Designing a minibinder against methyltransferase-like protein 23

The target is methyltransferase-like protein 23 from a bilaterian animal, possibly a single domain of the full protein. Its sequence is: MYVWPCAVVLAQYLWFHRRSLPGKAILEIGAGTSLPGIIAAKCGAEVILSDSSELPHSLEICWQSCQMNNLPKVHVVGLTWGHVSQDLLALPPQDIILASDVFFEPEDFEDILTTVYFLMQKNPKVQLWSTYQIRK

The binder has 86 residues and starts as: RFRFEYTKEDSVFLFRITSKSITFFINGKTIEIYEEDGKVKVKVSDDDDDDVEVDIDEDDDDGNRRVKVKLRFPGDPDAVLEIIIN

The predicted pose of the binder on its target:
Amino acid sequence: MYVWPCAVVLAQYLWFHRRSLPGKAILEIGAGTSLPGIIAAKCGAEVILSDSSELPHSLEICWQSCQMNNLPKVHVVGLTWGHVSQDLLALPPQDIILASDVFFEPEDFEDILTTVYFLMQKNPKVQLWSTYQIRK
Amino acid sequence: RFRFEYTKEDSVFLFRITSKSITFFINGKTIEIYEEDGKVKVKVSDDDDDDVEVDIDEDDDDGNRRVKVKLRFPGDPDAVLEIIIN
């Protein structure tokens, strides 16, 4: 990983709002290195980390990051953007969805927003907090 | 239902989506896009609009509503944010 400023910016935003995070249900999609989700969990949120179910290496990195940070209560699940899977259906309502560096291809935009829309059905007050980086 | 494009290379910004609004934190500004009385509105963090130029173009073609919001930052001419809402 060369640089992931999207994750750092999102983690900073979480830290700024840290007093509102205890007890919040937070799902990170496209977690990768899981920095935003790990910060949220350290601030007292109930965190689920997720990445594509087709990327087991990425899910393993998420799990390892939780172990290294002594966060054994954080769950890691496979969720493929735009797909309504049994794992997505089984999720409890979320308060915040975190998405850093997930808008890599134009088609990902539609898939991610579909997943966000589905989660809004479970909790109409859910918010997406996301960071975007222009790459040419 | 929406997409956006930002033109400044090597930029990172945060945005937030709720059921009622889309908020961008770009170029030191907070830009909130929301709907009021069926019309798209834009609120910029400073009351003084000379730092951000906003252009809203609404097109309603028999139920195919399309709104384009274009923001330009005169102090940073490479920075243009365009949002399209369907």

The site centers on a target strand running from Q127 to Y132, followed by a loop carrying Q133, I134 and K136. Flanking helices contribute P5, C6, V9 and Y13, along with F109, L113 and M120, and another loop supplies F103. The binder's second strand pairs with the target strand through backbone hydrogen bonds, while its first strand lies against F109, L113, Y132 and I134.

Nothing here was measured: every structure and outcome is a computational prediction. Each variant is compared with the parent sequence, the best design so far. Numbered positions always refer to the binder, and residue names such as Y132 belong to the target unless assigned to the binder.

Variant 1. The second strand changes from F to L at position 13 and from I to L at position 17. The pair is computed to be favorable. Both positions keep their backbone hydrogen bonds, to Y132 and L128 respectively, and position 17 still rests against L128. Positions 13 and 15 lose their packing with Y132, but position 10 gains a backbone bond to I134 and position 12 shifts from Q133 to T131. The leucines may let the strand settle differently, though neither can be credited alone. This becomes the parent sequence.

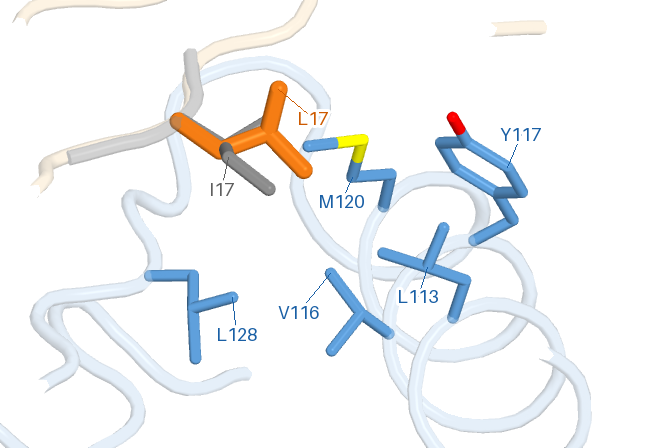
I to L at position 17, with the old side chain gray, the new one orange and target residues L113, V116, Y117, M120 and L128 blue. Throughout, dashed lines are the polar contacts of just the one model drawn; some don't hold up in repeat predictions, and the text doesn't count them.

Variant 2. Y to E at position 6, in the first strand, comes with V to Q at loop position 12. The result is computed to be strongly unfavorable, and the binder can no longer be placed reliably. The tyrosine lay against I134 and the valine against P5, C6, V9 and T131. These surfaces are largely nonpolar, so either polar replacement could be a poor match.

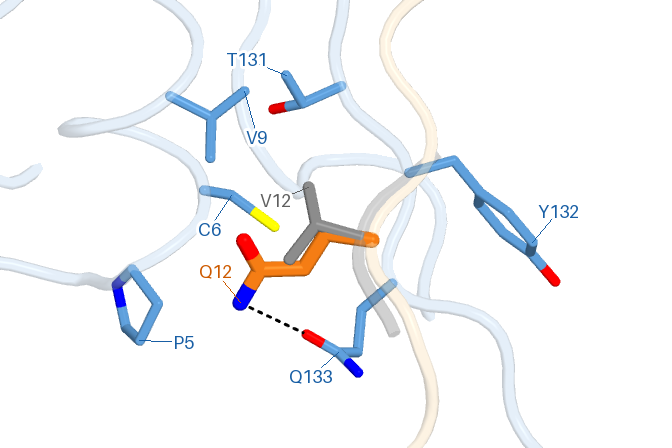
V to Q at position 12, with target residues P5, C6, V9, T131, Y132 and Q133.

Variant 3. L to R at position 13 is computed to be highly unfavorable, leaving the binding arrangement uncertain. The leucine's only steady contact was its backbone bond to Y132, which arginine could in principle make too. A long, charged side chain may be hard to accommodate beside Y132 and I134.

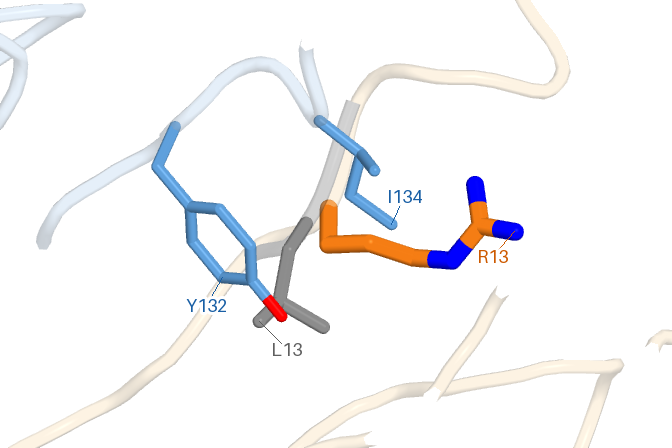
L to R at position 13, with target residues Y132 and I134.

Variant 4. The first strand takes F to A at position 4 and Y to F at position 6. Together they are computed to be very unfavorable. Position 6 still meets I134, but alanine gives up the packing with F109 and Y132, and position 2 also loses F109. Removing the ring at position 4 is the likelier cause, although the changes are not separated.

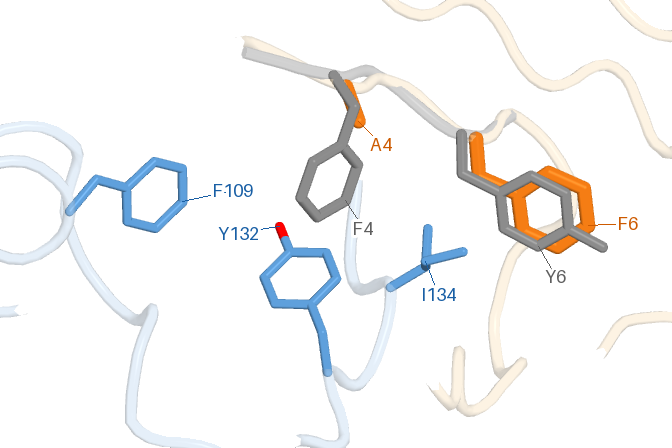
Y to F at position 6 and F to A at position 4, with target residues F109, Y132 and I134.

Variant 5. R to S at position 1 and V to T at position 12 are computed to be favorable. Position 1, at the start of the first strand, makes no lasting target contact either way. Threonine, shaped much like valine, loses P5 but keeps C6, V9 and T131 and adds a hydrogen bond to Q133. The backbone at position 11 also bonds to Q133. These contacts point to the threonine, without excluding a role for the serine. Both changes enter the parent sequence.

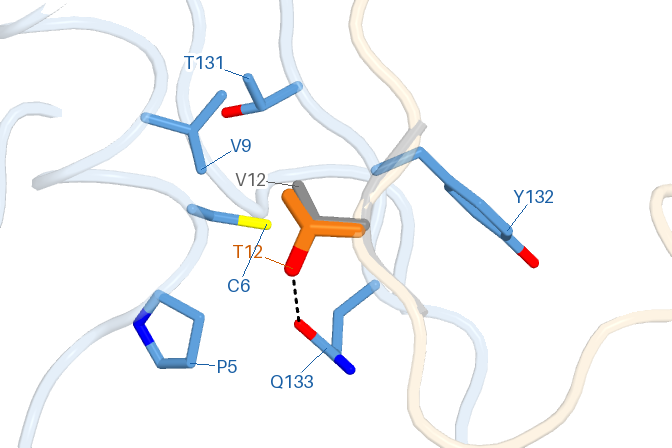
V to T at position 12, with target residues P5, C6, V9, T131, Y132 and Q133.

Variant 6. S to V at loop position 11, with R to I at position 16 in the second strand, is computed to be about neutral. Valine keeps the backbone bonds to Q133 and I134 and leans on I134, as position 13 now does. Isoleucine trades arginine's hydrogen bond to Y13 for packing with Y13 and Q127, retaining W129. Gains and losses may cancel, and the parent sequence stays.

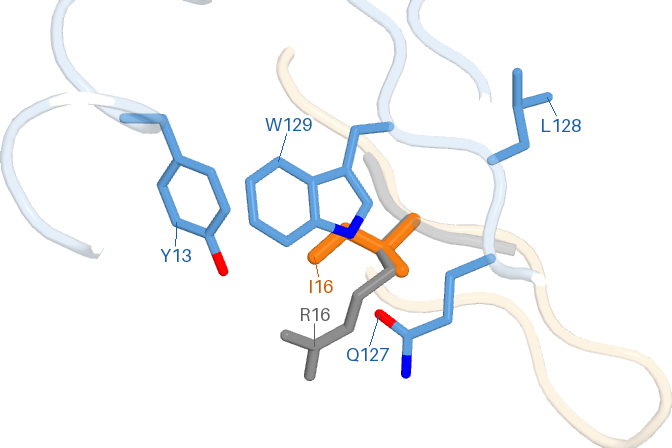
R to I at position 16, with target residues Y13, Q127, L128 and W129.

Variant 7. With F to Y at position 4 and T to D at position 12, the effect is computed to be severely unfavorable, and no dependable complex emerges. Tyrosine adds a hydroxyl to the ring that lay against F109 and Y132, while aspartate brings a charge to the spot beside C6 and V9. Either could be costly to bury.

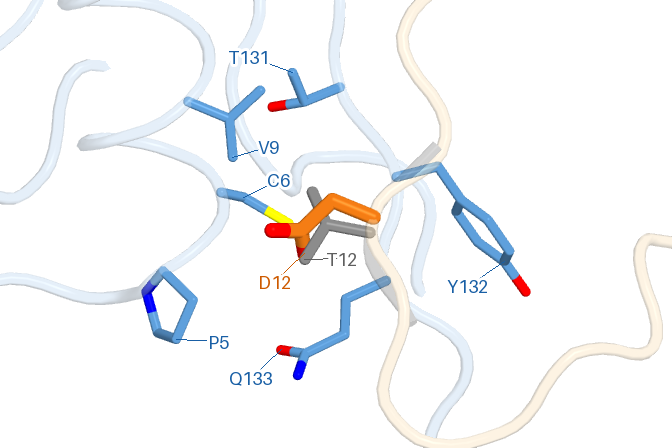
T to D at position 12, with target residues P5, C6, V9, T131, Y132 and Q133.

Variant 8. F to L at position 2, in the first strand, accompanies R to I at position 16. The computed effect is negligible. Where phenylalanine sat against L113, leucine only grazes F109 and L113, and position 4 loses Y132. Isoleucine again covers Y13, Q127 and W129. Its presence in both neutral pairs suggests that the arginine's hydrogen bond is replaceable. Neither change is kept.

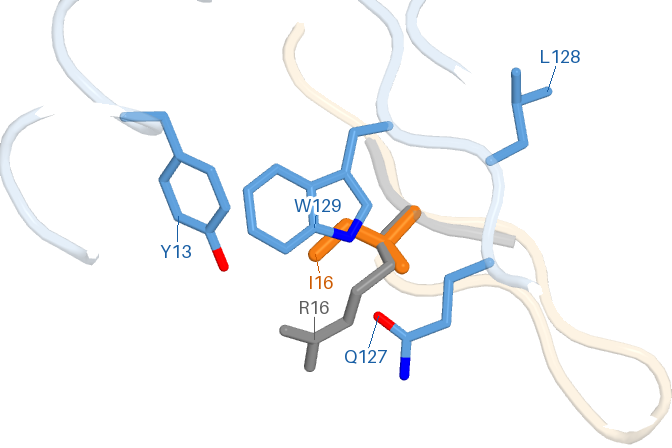
R to I at position 16, with target residues Y13, Q127, L128 and W129.

Variant 9. On its own, L to H at position 13 is computed to be unfavorable. The backbone bond to Y132 survives and position 15 gains L128, but positions 10 and 11 lose their backbone bonds to the Q133 and I134 segment. Taken with the arginine result, this suggests that position 13 prefers a nonpolar side chain.

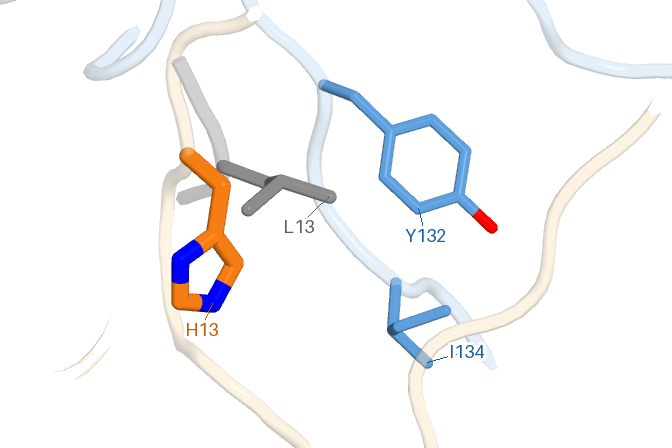
L to H at position 13, with target residues Y132 and I134.

Variant 10. The second strand receives F to Y at position 15 and R to Y at position 16, a combination computed to be strongly unfavorable. Position 15 keeps its packing with F103 and S130 and its backbone bond to S130, and even adds a further hydrogen bond there. Position 16 retains W129 but loses Y13, with which both arginine and isoleucine interact. That loss, or a poorly accommodated hydroxyl at position 15, may be responsible.

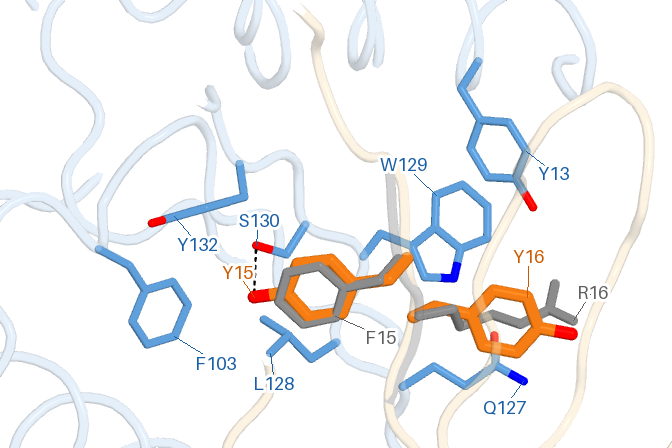
F to Y at position 15 and R to Y at position 16, with target residues including Y13, F103, W129 and S130.

Variant 11. In the loop between the first two strands, K to T at position 8 joins E to Y at position 9. This is computed to be unfavorable by a wide margin. Position 8 still just brushes I134, and position 9 still lies against K136. Position 10 loses its backbone bond to I134, while position 13 gains packing with Y132. Removing a negative charge near K136 may matter, but the contacts do not account for so large a drop.

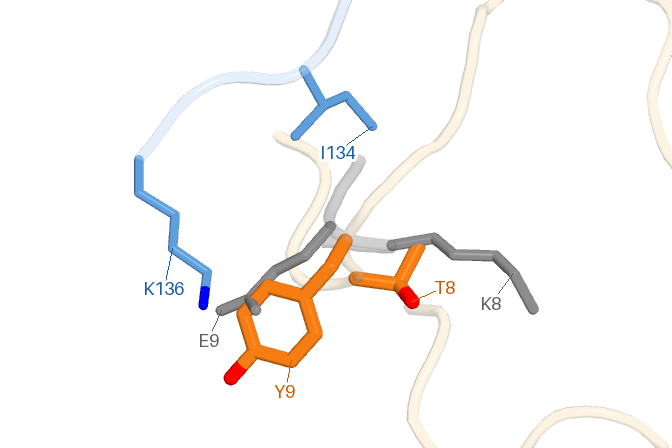
E to Y at position 9 and K to T at position 8, with target residues I134 and K136.

Variant 12. F to L at position 4 is computed to be unfavorable. Leucine still reaches F109 and Y132, and position 13 gains Y132, so lost partners are not the explanation. A flat aromatic ring probably fits these target rings better than a smaller, branched side chain.

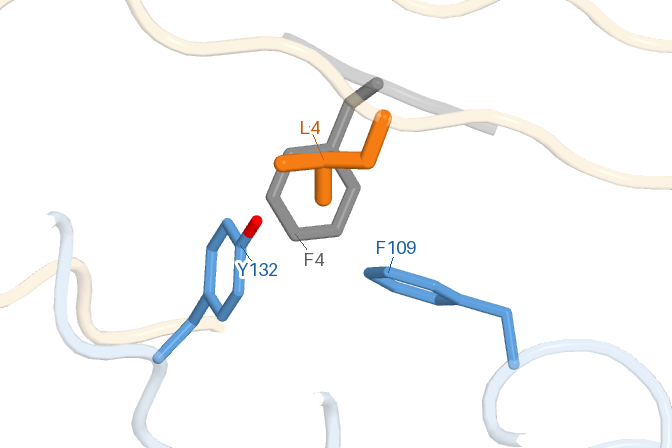
F to L at position 4, with target residues F109 and Y132.

Variant 13. In the third strand, F to V at position 25 is computed to be unfavorable. Phenylalanine rested on Y13, which valine hardly reaches. Position 16 picks up packing with Y13, but positions 2 and 4 lose L113 and F109 respectively. The large side chain may therefore help seat the whole binder sheet.

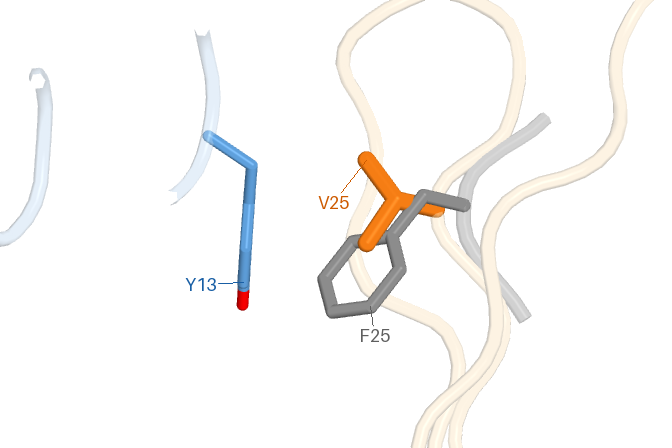
F to V at position 25, with target residue Y13.

Variant 14. E to Q at position 9 and F to Q at position 15 are together computed to be unfavorable. Position 9 stays against K136 and adds a hydrogen bond to its backbone. Position 15 keeps its backbone bond and gains another bond to S130, but no longer packs with F103 or S130. The new polar contacts apparently fail to repay the lost ring, the lost charge, or both.

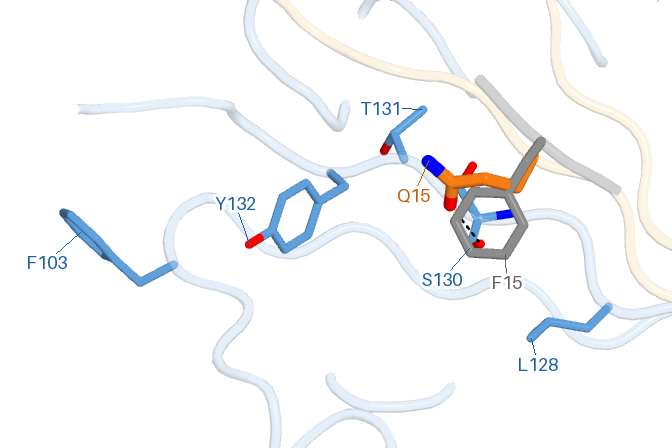
F to Q at position 15, with target residues F103, L128, S130, T131 and Y132.

Variant 15. S to A at position 19, in the loop after the second strand, is computed to make little difference. Serine's hydrogen bond to the P124 backbone gives way to glancing contact with M120 and P124. At this edge of the site, water may satisfy the backbone equally well. The parent sequence is retained.

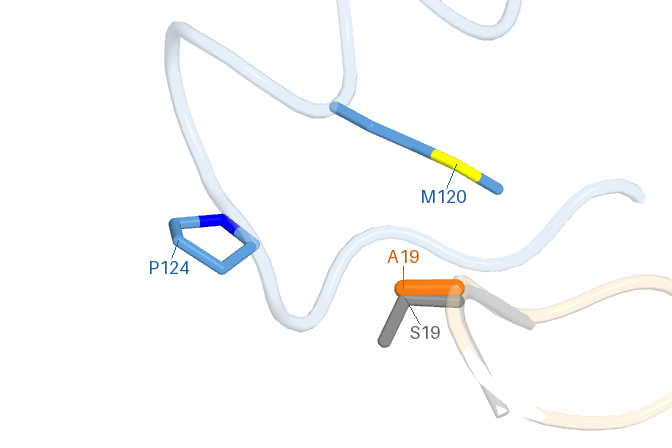
S to A at position 19, with target residues M120 and P124.

Variant 16. For S to A at position 11 with F to H at position 15, the outcome is computed to be very unfavorable. Alanine preserves the backbone bonds to Q133 and I134. Histidine keeps the phenylalanine's contacts and adds a hydrogen bond to S130, while position 12 loses T131. The contacts explain little, but since position 11 appeared to tolerate valine, a polar ring beside F103 is the stronger suspect.

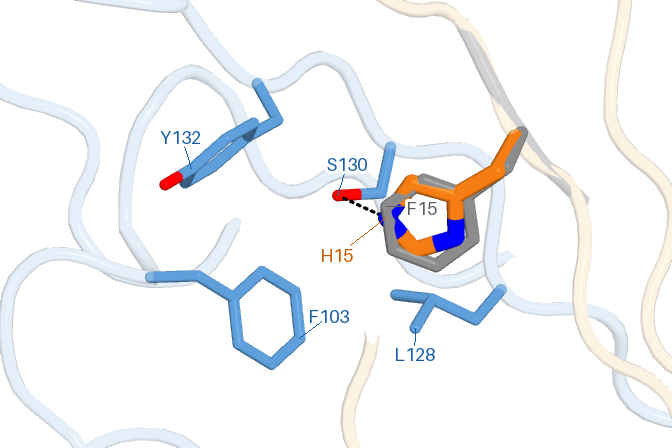
F to H at position 15, with target residues F103, L128, S130 and Y132.

Variant 17. Y to W at position 6 is computed to be favorable. Tyrosine packed only with I134, whereas the larger indole spans I134 and Y132, and position 13 also closes against Y132. Positions 10 and 11 lose their backbone bonds to the Q133 and I134 segment, so broader nonpolar contact seems to outweigh them. Those bonds also vanished in variant 9, so their loss alone does not decide an outcome. The tryptophan joins the parent sequence.

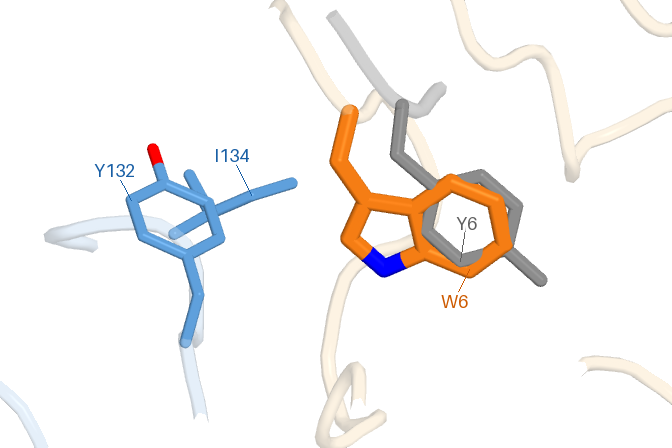
Y to W at position 6, with target residues Y132 and I134.

Variant 18. D to G at loop position 10 is computed to have essentially no effect. Aspartate has no persistent target contact in the parent sequence, and glycine merely skims Q133. This side chain seems to contribute little, and the change is not adopted.

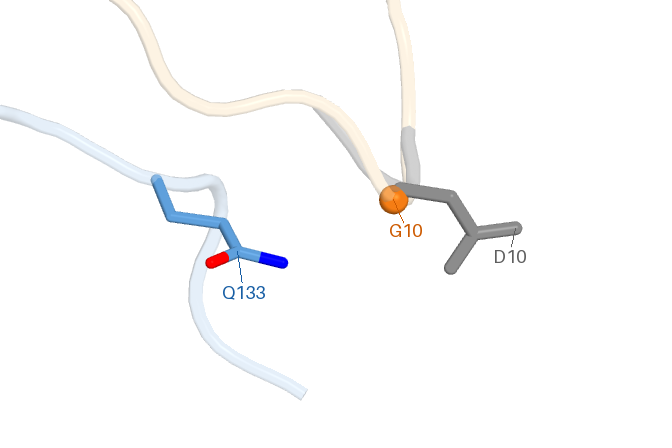
D to G at position 10, with target residue Q133.

Variant 19. D to G at position 10 is combined with F to M at position 15, and the pair is computed to be roughly neutral. Glycine lightly touches Y2 and Q133. Methionine loses the packing with S130 but keeps F103 and the backbone bond to S130. Because glycine alone was neutral, methionine appears to be an adequate substitute, suggesting that nonpolar character matters more here than an aromatic ring. The parent sequence stands.

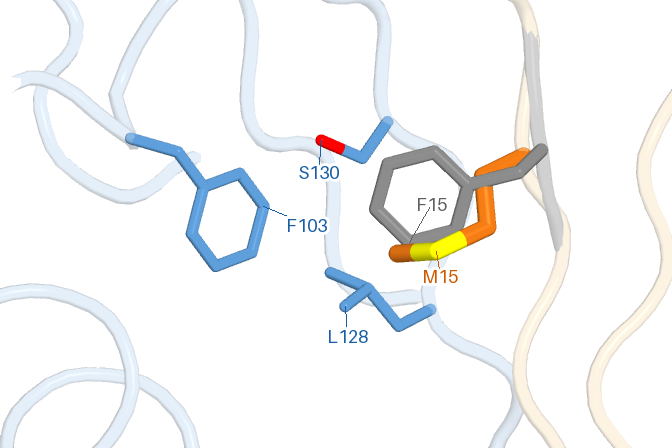
F to M at position 15, with target residues F103, L128 and S130.

The best design overall is variant 17, which has a confidently modelled interface and is computed to be far more favorable than the start. It carries R to S at position 1, Y to W at position 6, V to T at position 12, F to L at position 13 and I to L at position 17.

Its sequence is: SFRFEWTKEDSTLLFRLTSKSITFFINGKTIEIYEEDGKVKVKVSDDDDDDVEVDIDEDDDDGNRRVKVKLRFPGDPDAVLEIIIN

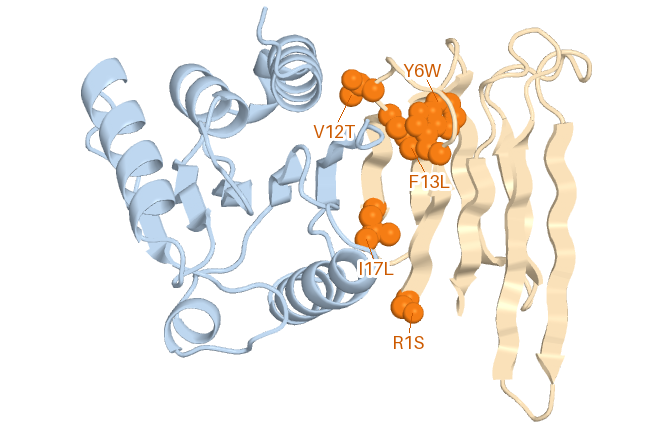
The final complex, with the target pale blue, the binder pale orange and the side chains that differ from the start as orange spheres.

The predictions favor a binder that pairs positions 13, 15 and 17 with the backbone of Y132, S130 and L128 and surrounds that pairing with nonpolar side chains. They favor phenylalanine at position 4 against F109 and Y132, tryptophan at position 6 across Y132 and I134, and phenylalanine over valine at position 25 near Y13. Along the paired strand, leucine suits positions 13 and 17, while position 15 accepts phenylalanine or methionine beside F103. Position 12 does well with a small, branched threonine against C6, V9 and T131, and position 16 accepts arginine or isoleucine, both reaching Y13 and W129. Positions 10 and 19 appear more forgiving.

The predictions argue against shrinking positions 4 or 25 and against charged or polar side chains at position 13. With less certainty, because these changes came in pairs, they also discourage glutamate at position 6, replacing the glutamate at position 9, glutamine or aspartate at position 12, and polar groups at position 15, even those that add a hydrogen bond to S130.